# Nanobody variants against UPF0235 protein UF64_03575

The target is UPF0235 protein UF64_03575, from Rhodospirillales: MSDPAPVLRSEPSGVRLFVRLTPKASRNAIGDVMVDANGQEQLKVSVTAVPENGKANQALIKLLAKAAKCPKSLVRIVSGQTDRTKTLLIDGNPEELMAKISQLTGRTDI

The starting nanobody, numbered sequentially along its chain: QWQLVESGGGLVQAGGSLRLSCTASGFILGLYGTGWYRQTAGNEREWVAFIDDDGDTYYADSVKGRFTISRDNAKNTVYLQMNSLKPEDTAVYYCATFKRDKRYYSTYTIYWGQGTPVTVSS

Backbone model:
Amino acid sequence: MSDPAPVLRSEPSGVRLFVRLTPKASRNAIGDVMVDANGQEQLKVSVTAVPENGKANQALIKLLAKAAKCPKSLVRIVSGQTDRTKTLLIDGNPEELMAKISQLTGRTDI
Amino acid sequence: QWQLVESGGGLVQAGGSLRLSCTASGFILGLYGTGWYRQTAGNEREWVAFIDDDGDTYYADSVKGRFTISRDNAKNTVYLQMNSLKPEDTAVYYCATFKRDKRYYSTYTIYWGQGTPVTVSS
């Protein structure tokens, strides 16, 4: 891989977001972007919810959707459903979603 | 079987208004998120508006301030009130309900209506 794979990528039906989830954390928070050993950027996210019965996944989706001001029903986990390293797909207008979600990965007030 | 039926489309002059309805049968609409999408010939369906199961609403930038999505749970119906219509709003409008896997949140089944055409003349 010649370049790091971006944390957020535009797709025809929306955007793809790579996440590193920490369940059972002390607080719900969206953290910084990290780079894993394979050169994939990941947005660090912590949730207080336990990992069982989809509770951490639900909390992740709720936290991200609220911060990005997008519908939580249109956020899905397309890879890593039982892992901490997850790939999310967010359906919607790709240009609008890229703008909204890129603010979560930068030097913004989120 | 789950069905969605749109109604309320038609021909309207620019600056006019239409109200689209999407009525569900076979399931309780309010348990899921439902959105409106539109499509012109030769293009992919474009998201327009969405109402989540908790009632929060969302709009594409191109329709903010002009369109309002709402839900009436007693009638099992989602509405799209379209005001200040423009010729570029001309499209076939579809409603879609998203039945999401609540175990892993990995997939959903999308139930589409048949579509209702809207033509906005200049």

All structures and binding changes here are computed by a model that judges each variant's predicted interface, and none is measured.

Variant 1. The swap p.Tyr58Leu replaces a CDR2 ring that rests on target loop residues Lys69, Cys70 and Pro71. When it is modeled, the complex is destabilized, and the starting design remains the running best. No reliable pose emerges, but a branched side chain may cover this loop less well than a flat ring.

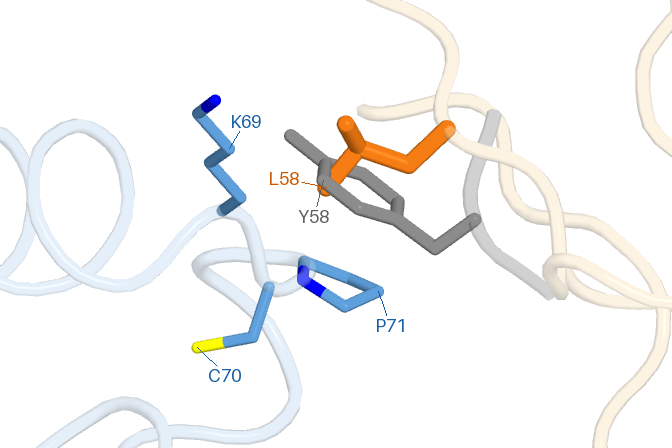
Binder swap p.Tyr58Leu, old side chain in gray and new in orange, with target Lys69, Cys70 and Pro71 in blue. In every panel, a dashed line is a polar contact in that particular model; a bond that most other predictions lack is treated as absent in the text.

Variant 2. In CDR2, p.Asp52Tyr replaces a carboxylate that sits against target Pro71 and hydrogen-bonds to the Lys72 and Ser73 backbone and the Ser73 side chain. As a result, predicted affinity is lost. The model cannot place the binder with confidence. Tyrosine is probably too bulky to reproduce those close polar contacts.

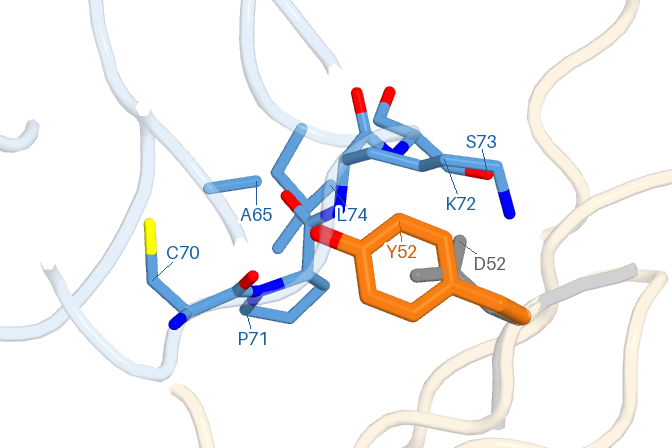
Binder swap p.Asp52Tyr, overlaid on the earlier pose near target Pro71, Lys72 and Ser73.

Variant 3. The swap p.Tyr58Phe removes the hydroxyl from the ring lying on target Lys69, Cys70 and Pro71. Given this swap, the variant is expected to surpass the running best in binding, and Phe58 is carried forward. It touches the same residues, which suggests that the ring does the work and the hydroxyl is a burden, perhaps because it is costly to desolvate.

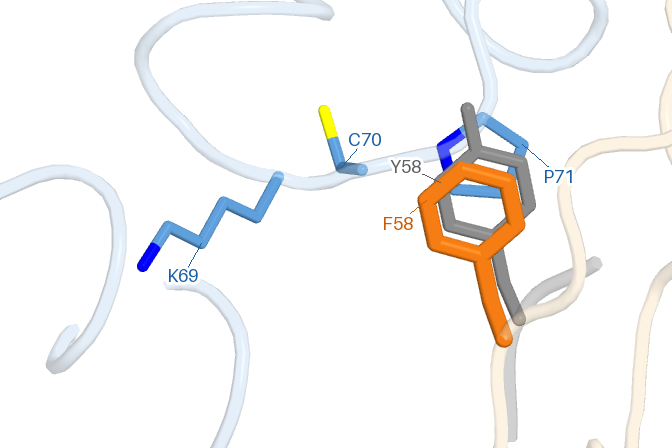
Binder swap p.Tyr58Phe beside target Lys69, Cys70 and Pro71.

Variant 4. With p.Phe58Thr, a small polar residue replaces the ring covering target Lys69 through Pro71. The modeled complex is strongly destabilized. Its geometry is uncertain, though threonine likely offers too little surface to span the loop.

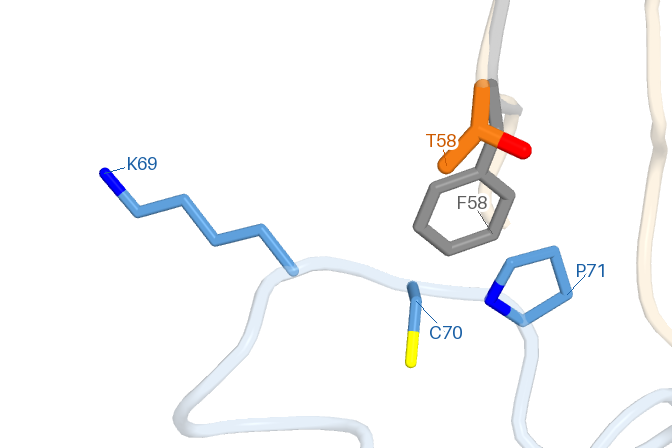
Binder swap p.Phe58Thr, overlaid on the earlier pose with target Lys69, Cys70 and Pro71.

Variant 5. In CDR3, p.Phe98Leu changes a side chain that leans on target Leu74. Predicted affinity is neither clearly gained nor lost, and the running best keeps Phe98. Leucine still reaches target Leu74, so this contact seems to be satisfied by a hydrophobic side chain with or without a ring.

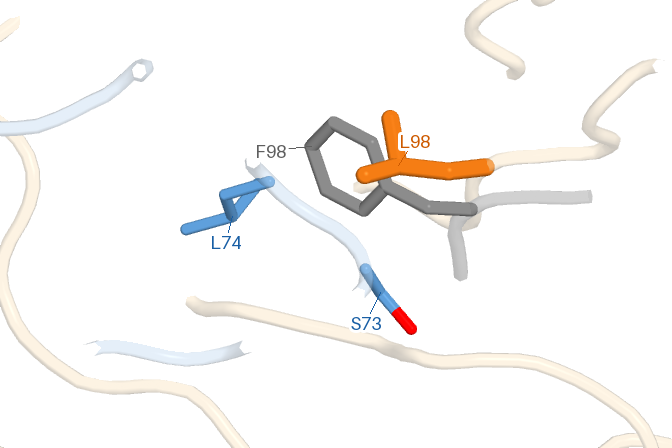
Binder swap p.Phe98Leu beside target Ser73 and Leu74.

Variant 6. The swap p.Phe58Met puts a flexible hydrophobic chain where the ring meets target Lys69, Cys70 and Pro71. The variant is expected to fall far short of the running best in binding. No dependable arrangement is found. Together with the leucine result, this suggests that hydrophobicity alone is insufficient and that a rigid, flat face matters.

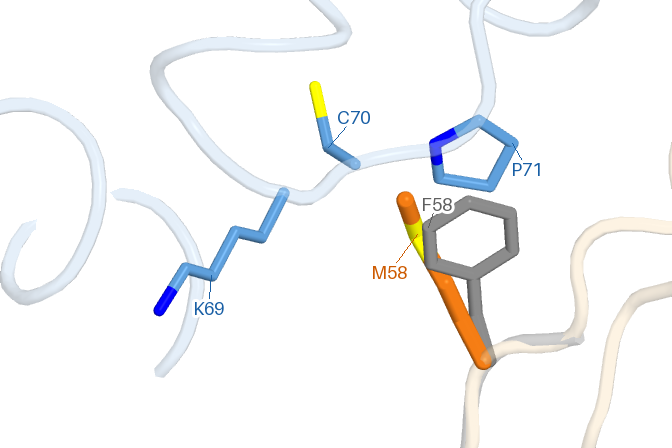
Binder swap p.Phe58Met, overlaid on the earlier pose with target Lys69, Cys70 and Pro71.

Variant 7. In CDR3, p.Ser106Phe enlarges a small residue that lies against target Gln81. When it is modeled, the complex is greatly destabilized. The binder's placement is unresolved, but a large ring may keep CDR3 from approaching the target closely.

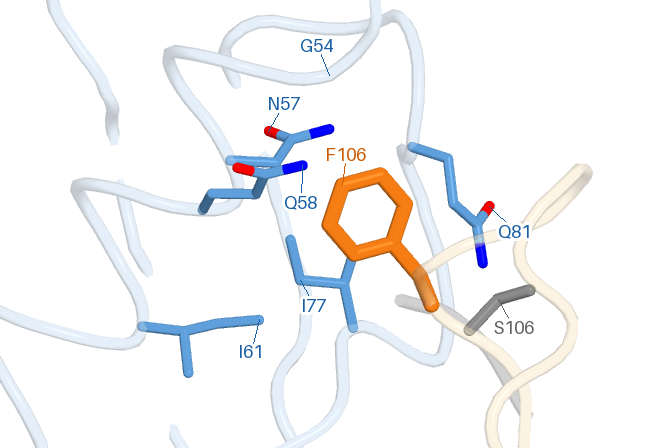
Binder swap p.Ser106Phe among target Asn57, Gln58, Ile61, Ile77 and Gln81.

Variant 8. The CDR3 swap p.Arg100Lys replaces an arginine that touches target Ile61 and Ser73 and hydrogen-bonds to the backbone of Lys72, Ser73 and Val75. As a result, much predicted affinity is lost, and no trustworthy pose remains. The positive charge is preserved, so the likely missing feature is the guanidinium group, which can engage several backbone carbonyls at once.

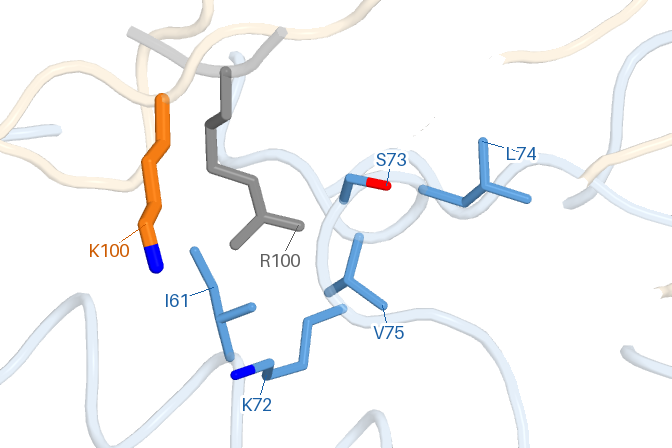
Binder swap p.Arg100Lys with target Ile61 and Lys72 through Val75.

Variant 9. With p.Tyr108Lys, lysine replaces the CDR3 ring that lies along target Arg76. Given this swap, binding is expected to fall well below that of the running best. The new contacts cannot be read reliably. An aromatic face suits an arginine neighbor, whereas another positive charge probably repels it.

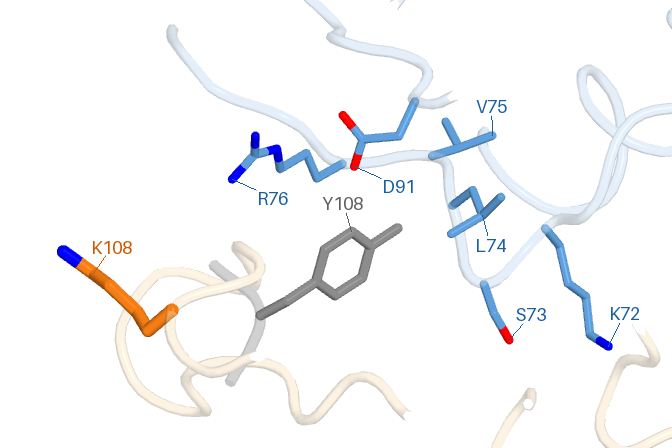
Binder swap p.Tyr108Lys, overlaid on the earlier pose near target Leu74, Arg76 and Asp91.

Variant 10. In CDR1, p.Gly33Thr adds a side chain where glycine only grazes target Ser73. In the model, the complex is severely destabilized, with no well-defined pose. So faint a contact does not explain the loss; threonine may crowd the interface or disturb a backbone shape that glycine permits.

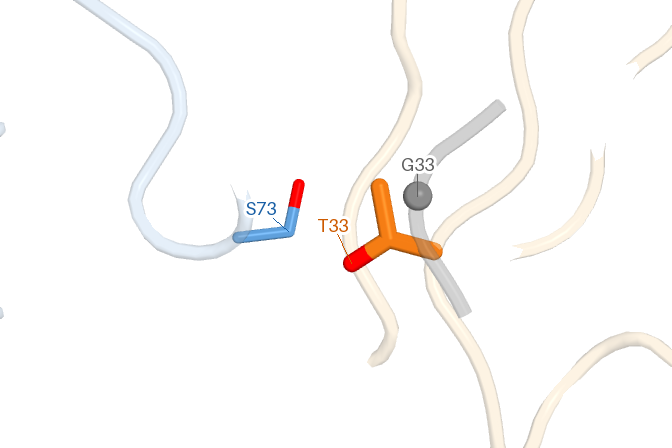
Binder swap p.Gly33Thr beside target Ser73.

Variant 11. The swap p.Phe58His substitutes a smaller, more polar ring for the one on target Lys69, Cys70 and Pro71. Computed affinity is lost as a result. Binder His58 keeps target Cys70 and Pro71 but no longer reaches Lys69. A ring appears to preserve the pose, though this one covers less of the loop.

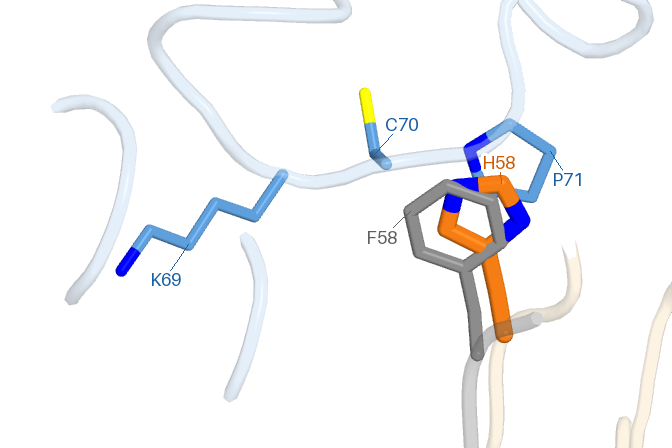
Binder swap p.Phe58His against target Lys69, Cys70 and Pro71.

Variant 12. In CDR2, p.Asp54Glu lengthens an acid that forms a salt bridge with target Lys72. The variant is expected to bind far more weakly than the running best. The model settles on no convincing complex. Since the charge is unchanged, the extra methylene may misplace the carboxylate or alter the CDR2 turn.

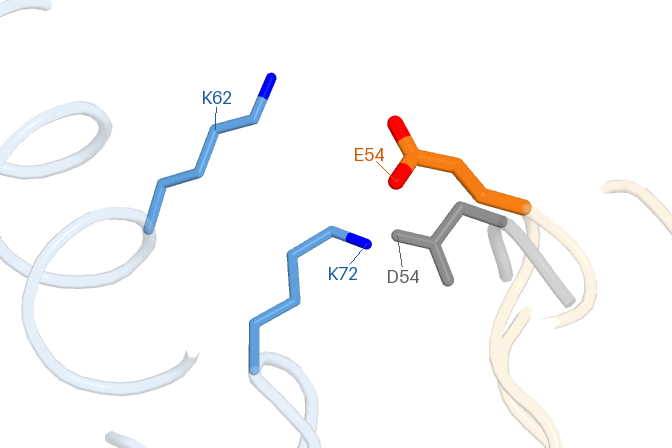
Binder swap p.Asp54Glu near target Lys62 and Lys72.

Variant 13. The swap p.Asp52Gly removes a side chain that now forms a salt bridge with target Lys72, besides touching Pro71 and hydrogen-bonding to Lys72 and Ser73. When it is modeled, the complex is heavily destabilized and its arrangement becomes doubtful. Glycine cannot supply those side-chain bonds, which probably anchor CDR2.

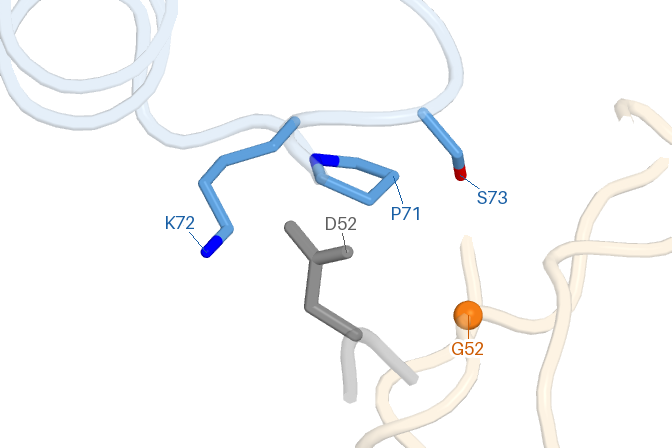
Binder swap p.Asp52Gly beside target Pro71, Lys72 and Ser73.

Variant 14. In CDR3, p.Tyr104Thr shrinks a residue that only brushes target Asn57, Ile77 and Gln81. As a result, predicted affinity is gained, and Thr104 joins Phe58 in the running best. The backbone of binder Thr104 hydrogen-bonds to target Asn57. Shedding a poorly engaged ring may let the main chain settle into that bond.

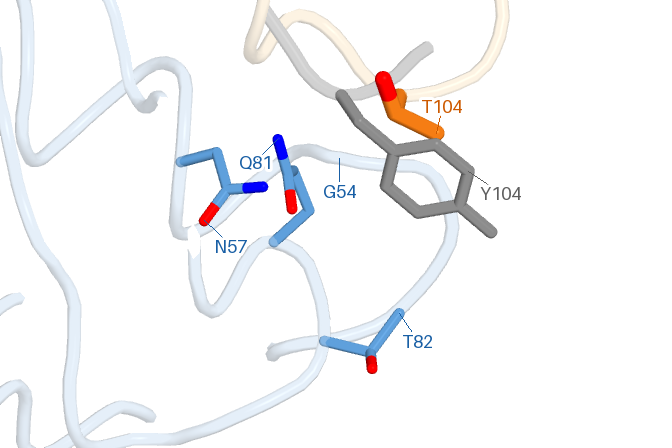
Binder swap p.Tyr104Thr with target Gly54, Asn57, Gln81 and Thr82.

Variant 15. The swap p.Phe58Tyr returns the hydroxyl to the ring on target Lys69, Cys70 and Pro71, now with binder Thr104 present. The variant is expected to fall short of the running best in binding. Tyrosine contacts target Cys70 and Pro71 but loses Lys69, again suggesting that this loop prefers a wholly nonpolar ring.

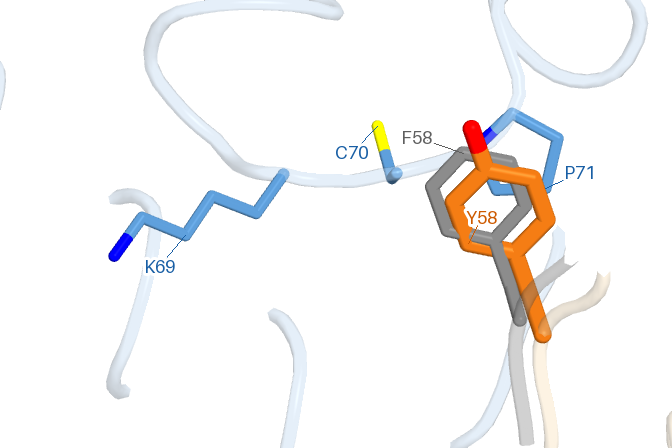
Binder swap p.Phe58Tyr against target Lys69, Cys70 and Pro71.

Variant 16. With p.Ser106Ala, the hydroxyl goes from a serine that now touches target Ile77 and Gln81 and shares a backbone-to-backbone hydrogen bond with Ile77. The modeled complex is greatly stabilized, and this becomes the running best. Alanine keeps those contacts, while binder framework residue Tyr37 gains a hydrogen bond to target Asp91. A methyl group probably suits a snug site beside target Ile77, where serine is too polar and phenylalanine too large.

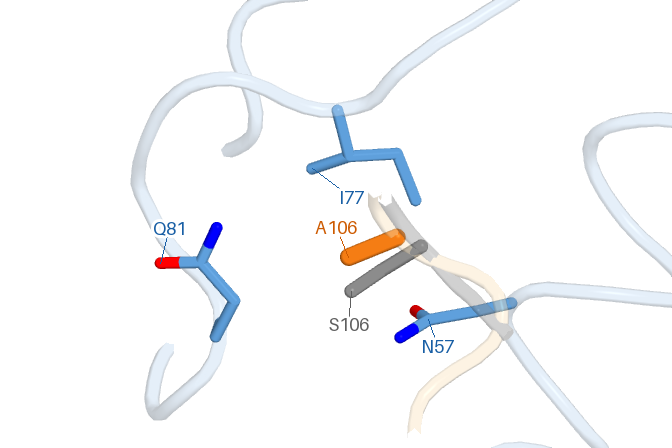
Binder swap p.Ser106Ala beside target Asn57, Ile77 and Gln81.

Variant 17. The swap p.Arg100Met makes nonpolar a residue that now hydrogen-bonds to the backbone of target Lys72 and Val75. A large loss of affinity is predicted. Methionine gives up those bonds and rests on target Arg76. Elsewhere, binder Tyr37, Trp47 and Asp52 respectively lose the hydrogen bond to target Asp91, the contact with Gly92 and the salt bridge to Lys72. New links from binder Tyr105 to target Ile61 and Ile77, and from binder Tyr108 to target Asp91, do not compensate. Arginine seems to hold the wider interface in register.

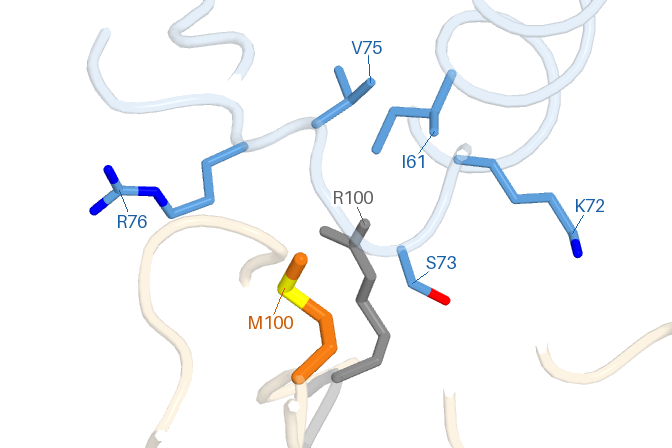
Binder swap p.Arg100Met with target Ile61, Lys72, Ser73, Val75 and Arg76.

Variant 18. In CDR3, p.Tyr105Ile replaces a tyrosine that both lies against and hydrogen-bonds to Gln58 in a target helix. Given this swap, the variant is expected to trail the running best by a wide margin. No firm pose is obtained. Isoleucine lacks both the ring and the hydroxyl, and either loss could be responsible.

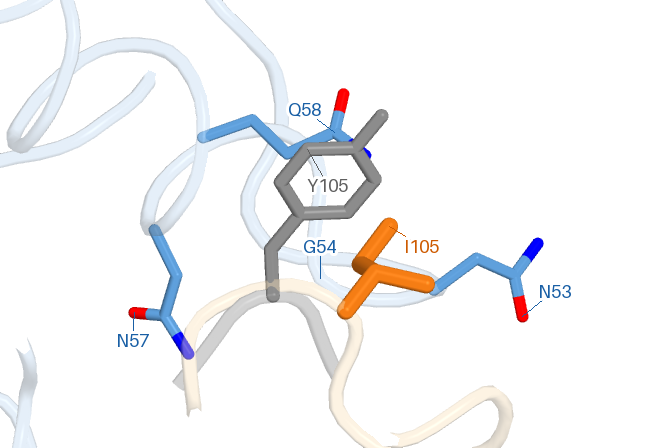
Binder swap p.Tyr105Ile near target Asn53, Gly54, Asn57 and Gln58.

Variant 19. The swap p.Asp52Gln puts a longer, neutral amide in place of the acid that engages target Pro71, Lys72 and Ser73. When it is modeled, the complex is destabilized. Glutamine touches target Pro71 and bonds to the Lys72 and Ser73 backbone, but the salt bridge and the bond to the Ser73 side chain disappear. It seems to do only part of aspartate's job.

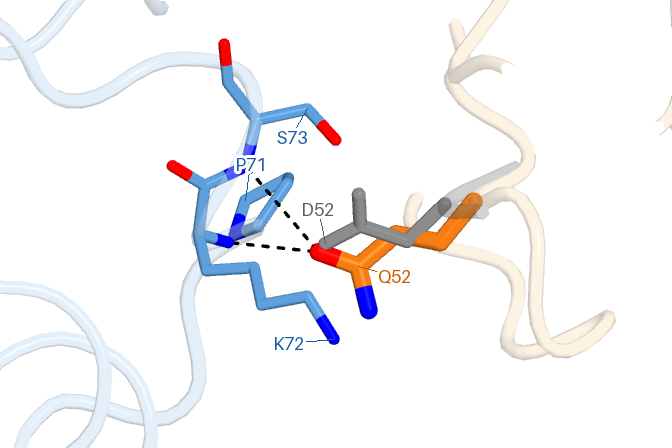
Binder swap p.Asp52Gln beside target Pro71, Lys72 and Ser73.

The overall best is variant 16, which carries p.Tyr58Phe, p.Tyr104Thr and p.Ser106Ala. Its interface is confidently modeled, and it is predicted to bind far better than the starting design.

Its sequence: QWQLVESGGGLVQAGGSLRLSCTASGFILGLYGTGWYRQTAGNEREWVAFIDDDGDTFYADSVKGRFTISRDNAKNTVYLQMNSLKPEDTAVYYCATFKRDKRTYATYTIYWGQGTPVTVSS

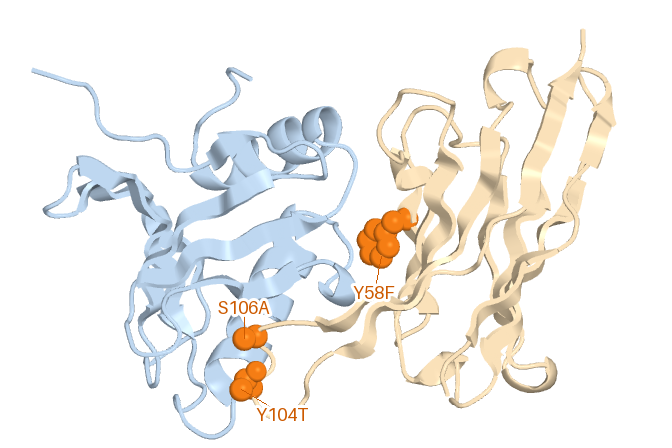
The whole final complex, with the target pale blue, the binder pale orange, and the side chains of binder Phe58, Thr104 and Ala106 as orange spheres.

The predictions favor a binder that grips the target from Lys69 to Ile77. In CDR2, they favor a nonpolar aromatic ring at 58 over target Lys69 through Pro71, and short acids at 52 and 54 facing target Lys72. In CDR3, they favor arginine at 100 to bond the target backbone, threonine over tyrosine at 104 near target Asn57, tyrosine at 105 on target Gln58, alanine at 106 against target Ile77, and tyrosine at 108 along target Leu74 and Arg76. Binder position 98 accepts phenylalanine or leucine against target Leu74.

Other modeled contacts are untested by swaps: binder Trp47 and Phe50 also meet target Leu74, binder Asp53 pairs with target Lys72, and binder Tyr37 bonds to target Asp91. Binder Asp61 makes a backbone hydrogen bond to target Glu96 despite their like charges.

In the binder, the predictions argue against added bulk at 33, a large ring at 52 or 106, a polar or nonaromatic residue at 58, and lysine at 108. They also discourage lysine at 100 and glutamate at 54, where this target appears to need a particular side-chain length and shape as well as the charge.